User: The target is a VbhA domain-containing antitoxin protein from Hymenobacter.

Target sequence: MHSGTFNPKFAANEQTPEQRQHIVEQALAISRSQDREPSAEAHAQYARYVQGELTMEEVVAEIMQGKILRAASGFAQTGR

Starting nanobody, numbered sequentially: EVQLVESGGGLVQAGGSLRLSCVASGIIVRNSNMAWYRQPPGNERDWVATIYRTVILYADSVKGRFTVSRDNAKNTLYLQMNSLEPEDTATYYCWDGKNNIWGQGTLVTVSS

Computed backbone of the complex, before any changes:
């Protein structure tokens, strides 16, 4: 097993797409055990995290920004 | 403008297979963050699978039975469904994550 260069944006257990996918799968399993289904937007951001495009902190920021923009539009929305 | 059109749904016996198609315009499927969802009769819409670049994620309930793929020349996303069960009965939707656009859906009915 030889992983190229360490990426300091990610923890030691987040260095490969496989490691990041495992983390997402664990997070989804926890959410489902609590009867919480992530929104469609959240699932899309998780794929970007696994790809290495975003850190988990950036995923959270993207999800929160989407909620702010929907609220700012002035439309009443049921949360998801 | 983005449009997604699903097709390929129908009636199938348990154990059977179907392939759903989602033809896209206004986006390039190869580069898009896209997903399949399903809504069983009388229930909430459930996540099935997501595809973005080289990443494909599946819901546990379909892993090993369903496969997502693309045909970039036809700008089409596919969902190959094998070993179908009555619990797979639902309207299946294609979703574009960047623009938050849904297709109209295609109905899959799995009889026992």

All structures and changes in binding here are predictions, not measurements.

Binder N33, in CDR1, rests against target A44 and hydrogen-bonds to its backbone. Is N33Y harmful or helpful to the complex?

Advisor: Very harmful, by prediction, with no reliable pose. The target helix probably lies too close to leave room for a ring.

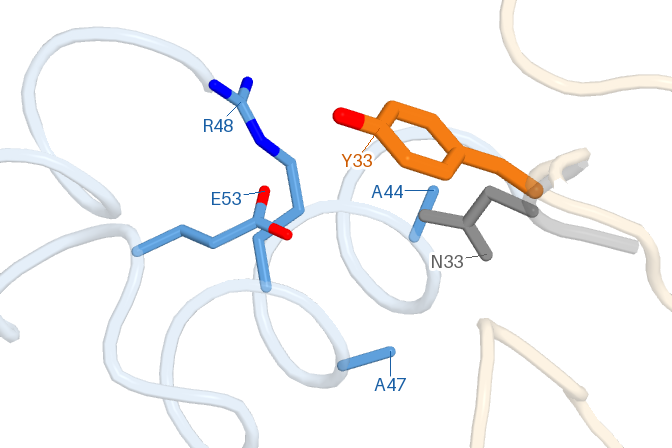
N33Y near target A44, A47, R48 and E53, with the old side chain gray, the new one orange and target residues blue. These views use one predicted model apiece and draw its polar contacts as dashes; the text follows the consensus of the predictions, so the two can differ.

User: Binder V55 sits against target A47, V50 and Q51, I56 grazes target Q21, and W95 covers target A40 and A44. Do V55W, I56Q and W95N together disrupt association?

Advisor: Yes, predicted association is severely disrupted, and the binder's placement is uncertain. Tryptophan may crowd position 55, though no swap can be blamed alone.

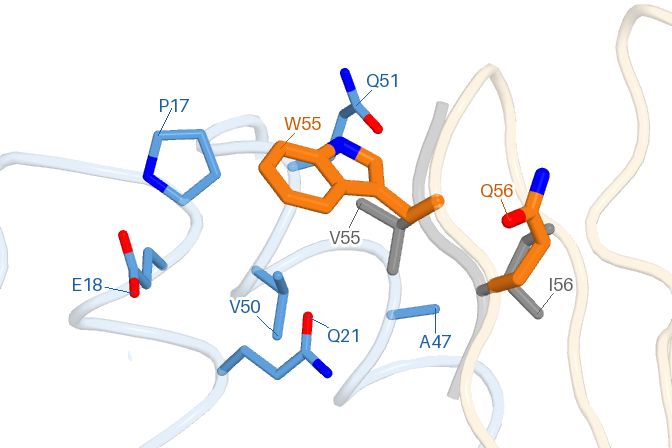
V55W and I56Q, overlaid on the earlier pose, near target Q21, A47, V50 and Q51.

User: If N33D replaced the amide that bonds to target A44, would the complex be more or less stable?

Advisor: Far less stable in the model, with no dependable pose. Aspartate keeps the size but cannot donate a hydrogen bond, which suggests that a compact donor is needed here.

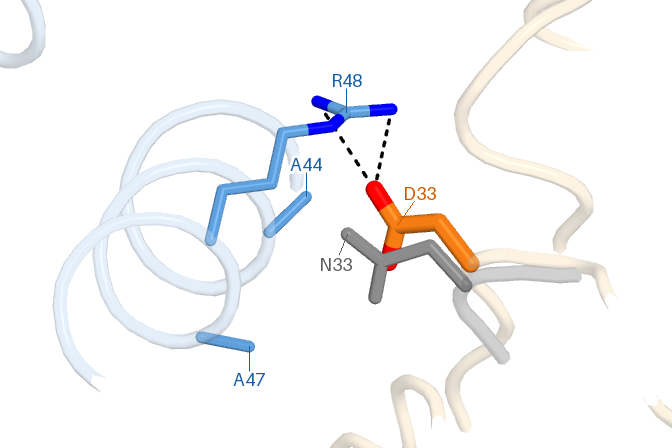
N33D beside target A44, A47 and R48.

User: Binder L57, in CDR2, touches target Q21 and A47. Does L57Y harm or help?

Advisor: It harms predicted binding and leaves the new contacts unclear. The ring may be too bulky to fit against the target's helices.

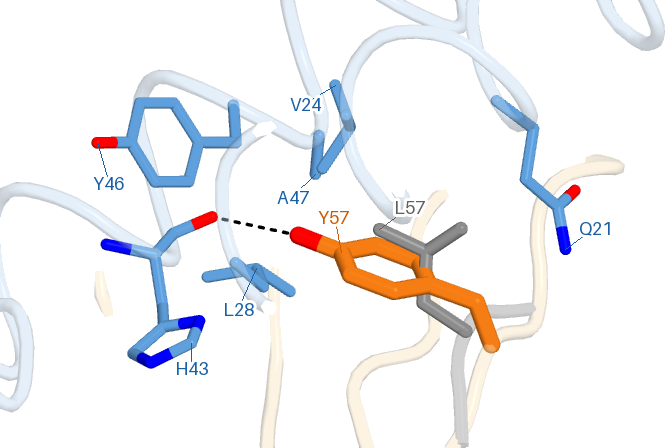
L57Y among target Q21, V24, L28, H43, Y46 and A47.

User: In CDR2, Y52 lies against target A47, R48, Q51 and E53, hydrogen-bonding to the last. Binder T54 bonds to target Q51, which V55 also touches. Do Y52S, T54Q and V55Y disrupt association?

Advisor: Yes, modelled association suffers greatly, and no clear pose emerges. Losing the broad ring at 52 or adding bulk at 55 could be responsible, but the effects are not separated.

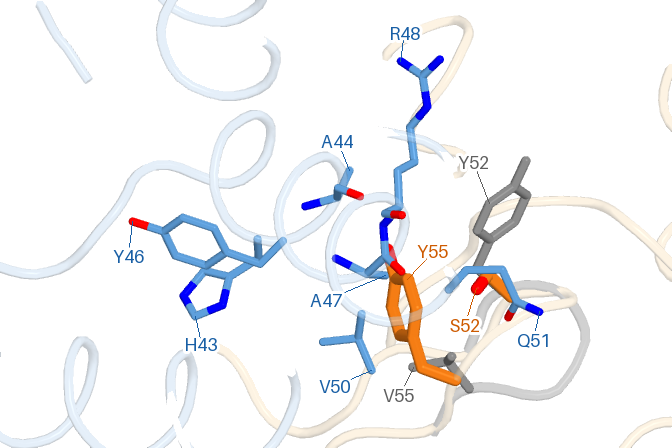
Y52S and V55Y, overlaid on the earlier pose, near target A47, R48, V50 and Q51.

User: Binder G97, in CDR3, makes no lasting target contact. Would G97Y make the complex more or less stable?

Advisor: More stable, as computed, so this design becomes the current lead. Y97 leans on target A44 and hydrogen-bonds to target Q45. Its ring probably helps by covering helix surface that glycine cannot reach.

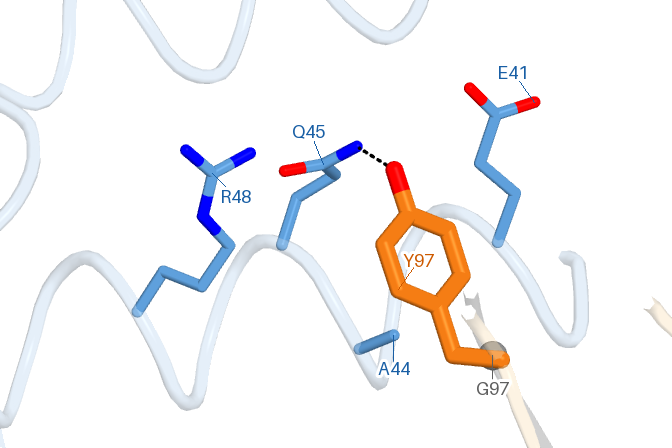
G97Y near target E41, A44, Q45 and R48.

User: Is V55T, at the residue touching target A47, V50 and Q51, harmful or helpful to the current lead?

Advisor: Helpful, according to the prediction, and the swap is kept. T55 retains those contacts and adds a hydrogen bond to target Q51. Nearby, the binder's I56 backbone bonds to target Q21, and L57 reaches target V24. Threonine likely suits this spot by offering a hydroxyl within valine's shape.

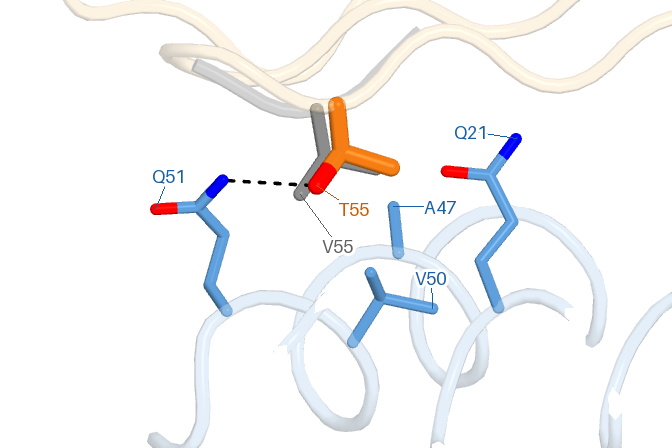
V55T near target Q21, A47, V50 and Q51.

User: Binder T54 and T55 both hydrogen-bond to target Q51, while Y97 meets target A44 and Q45. Do T54F, T55I and Y97Q disrupt association?

Advisor: Yes, a large loss of binding is predicted, without a trustworthy pose. Removing both hydroxyls facing target Q51 is a plausible cost, as is losing the ring at 97.

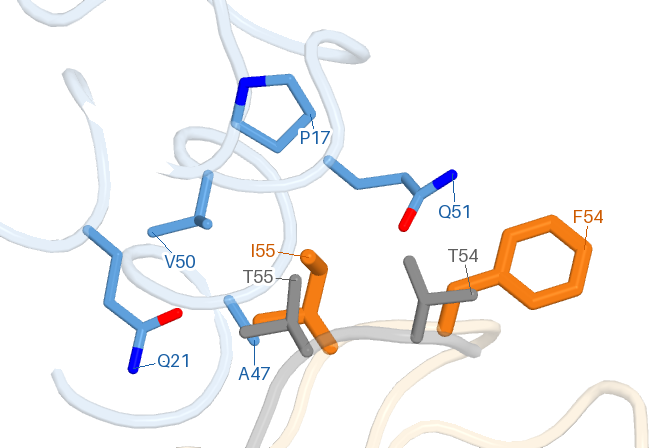
T54F and T55I near target Q21, A47, V50 and Q51.

User: Binder L57 now contacts target Q21, V24, Y46 and A47. Binder A59 has no steady partner, and W95 covers target A40 and A44. With L57I, A59R and W95L, would the complex be more or less stable?

Advisor: More stable in the model, and all three enter the current lead. I57 only brushes the target's helices, L95 grazes target A40, and R59 sits near the like-charged target R32. Binder Y97 gains packing against target A40 and H43, while binder N33, Y37 and T55 lose some of theirs. The smaller residue at 95 may let Y97 settle in, but the contacts do not clearly explain the gain.

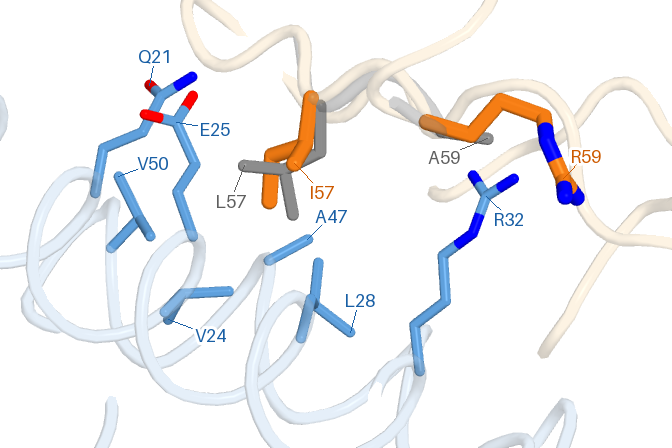
L57I and A59R near target Q21, V24, E25, L28 and R32.

User: Binder T54 hydrogen-bonds to target Q51. Is T54N harmful or helpful?

Advisor: Neither; it is predicted to be roughly neutral, so T54 stays. Asparagine also bonds to target Q51, suggesting that either small polar residue serves.

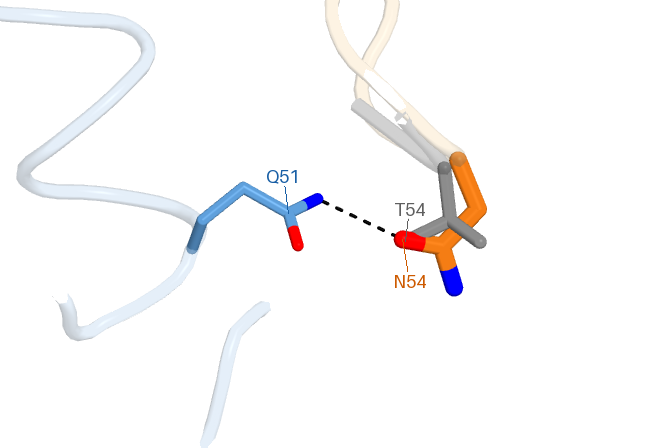
T54N beside target Q51.

User: Binder R53 touches target Q51 and forms a salt bridge with target E53. R59 lies near target R32, and Y97 covers target A40, H43 and A44. Do R53K, R59A and Y97V disrupt association?

Advisor: Yes, computed association weakens. K53 keeps arginine's contacts, A59 has no steady partner, and V97 reaches only target A44. Binder Y52 loses a backbone hydrogen bond to target Q51, although binder N33 and Y37 gain contacts. Reduced coverage at 97 is a plausible cause, but it is not isolated.

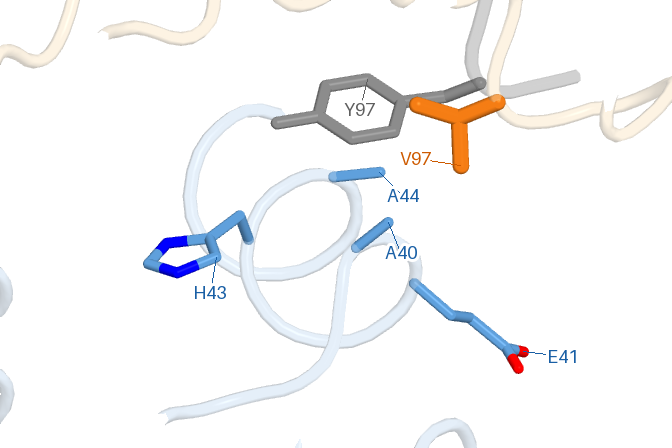
Y97V near target A40, E41, H43 and A44.

User: Binder Y52 spans target A47, R48, Q51 and E53, hydrogen-bonding to the last two. Would Y52R leave the complex more or less stable?

Advisor: Far less stable, by prediction, with no convincing pose. Arginine might pair with target E53, but it gives up the aromatic face and may be repelled by target R48.

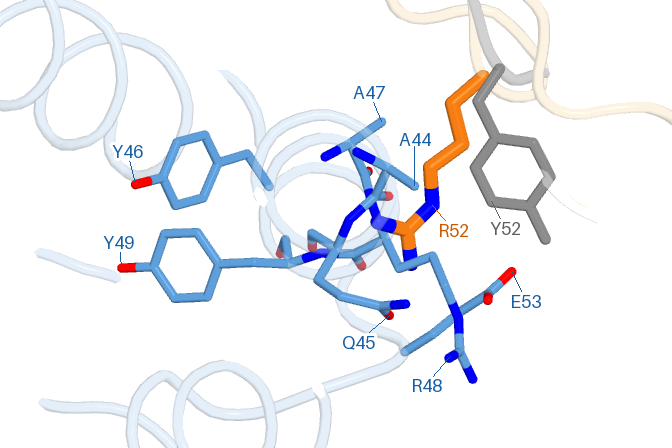
Y52R, overlaid on the earlier pose, near target A47, R48 and E53.

User: Binder R59 holds a positive charge near target R32. Is R59A alone harmful or helpful?

Advisor: Neither; modelled binding is about the same, and R59 stays. Alanine makes no steady contact, and binder Y37 regains its contact with target A40. This suggests that the earlier gain comes from L57I, W95L or both, and the loss alongside R59A from R53K, Y97V or both.

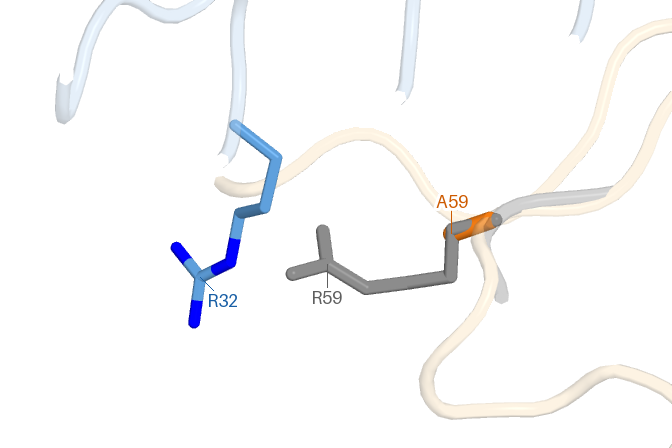
R59A beside target R32.

User: Binder T54 and T55 bond to target Q51, T55 also touches target V50, and I57 skims target residues including V24, E25 and L28. Do T54L, T55F and I57E disrupt association?

Advisor: Yes, predicted association drops sharply, and the pose is unresolved. Lost hydrogen bonds, crowding at 55 and a negative charge near target E25 could each contribute.

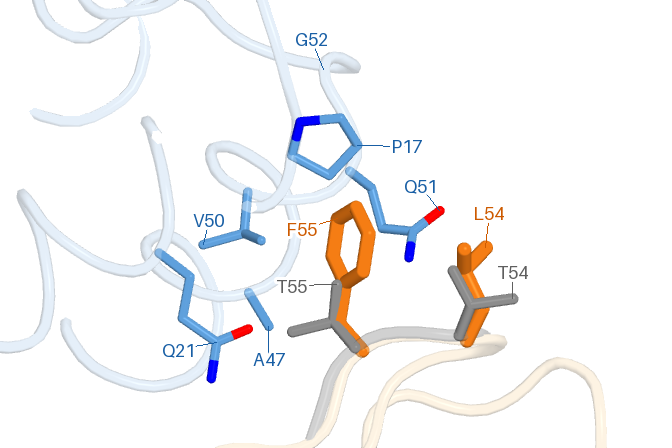
T54L and T55F, overlaid on the earlier pose, near target Q21, A47, V50 and Q51.

User: If R59H replaced the arginine facing target R32, would the complex be more or less stable?

Advisor: About equally stable, as computed, so the current lead stands. H59 rests against target R32 and hydrogen-bonds to it, yet this position seems to contribute little with any residue tried.

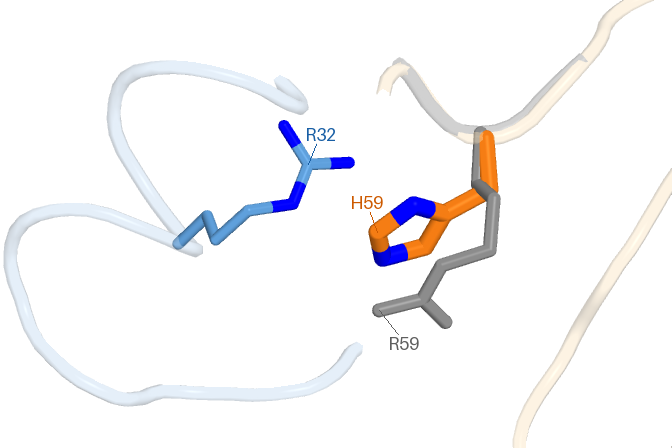
R59H beside target R32.

User: Binder Y52 engages target A47, R48, Q51 and E53, I57 brushes the target's helices, and Y97 covers target A40, H43 and A44. Are Y52N, I57R and Y97R harmful or helpful?

Advisor: Very harmful in the prediction, which cannot place the binder reliably. Losing both rings probably strips away packing, and arginine may fit poorly at 57, though the individual costs are unknown.

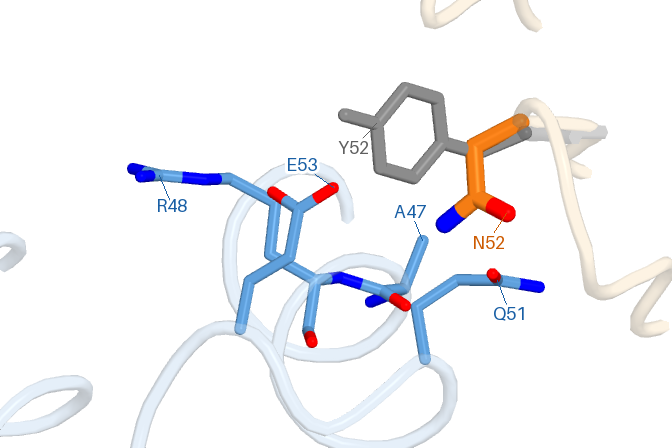
Y52N, overlaid on the earlier pose, near target A47, R48, Q51 and E53.

User: Which design comes out best overall?

Advisor: The one carrying V55T, L57I, A59R, W95L and G97Y. It has a confidently modelled interface and far better predicted binding than the start.

Its sequence: EVQLVESGGGLVQAGGSLRLSCVASGIIVRNSNMAWYRQPPGNERDWVATIYRTTIIYRDSVKGRFTVSRDNAKNTLYLQMNSLEPEDTATYYCLDYKNNIWGQGTLVTVSS

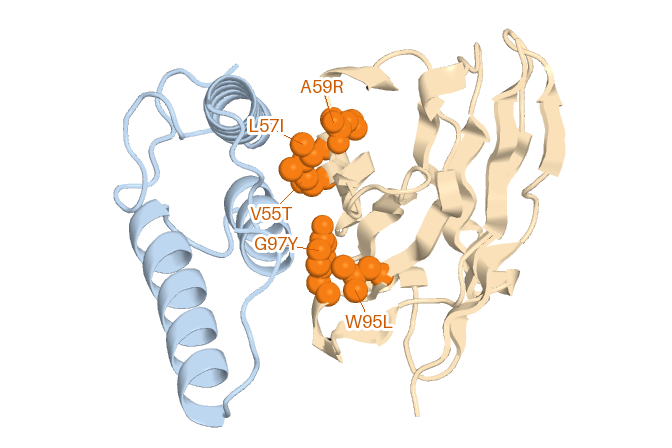
The final complex, with the target pale blue, the binder pale orange and side chains that differ from the start as orange spheres.

User: What does this target want from a binder?

Advisor: The predictions favor aromatic cover along the target's alanine-rich helix: binder Y97 over target A40, H43 and A44, and binder Y52 over target A47, R48, Q51 and the adjoining E53. Where space looks tight, they favor small hydrogen-bonding residues: asparagine at binder 33 for the target A44 backbone, and threonine at 55 with threonine or asparagine at 54 for target Q51.

Aliphatic residues suit binder 57, and I57 with L95 is favored, though only tested together. Binder W47 against target L28 and H43, and salt bridges from binder R53 to target E53 and binder K63 to target E25, complete the modelled interface, but none is tested alone. Binder 59 accepts alanine, arginine or histidine.

The predictions argue against tyrosine or aspartate at binder 33, arginine at 52 and tyrosine at 57. On the weaker evidence of combined swaps, they also disfavor large hydrophobic residues at 54 and 55, and giving up the ring at 97.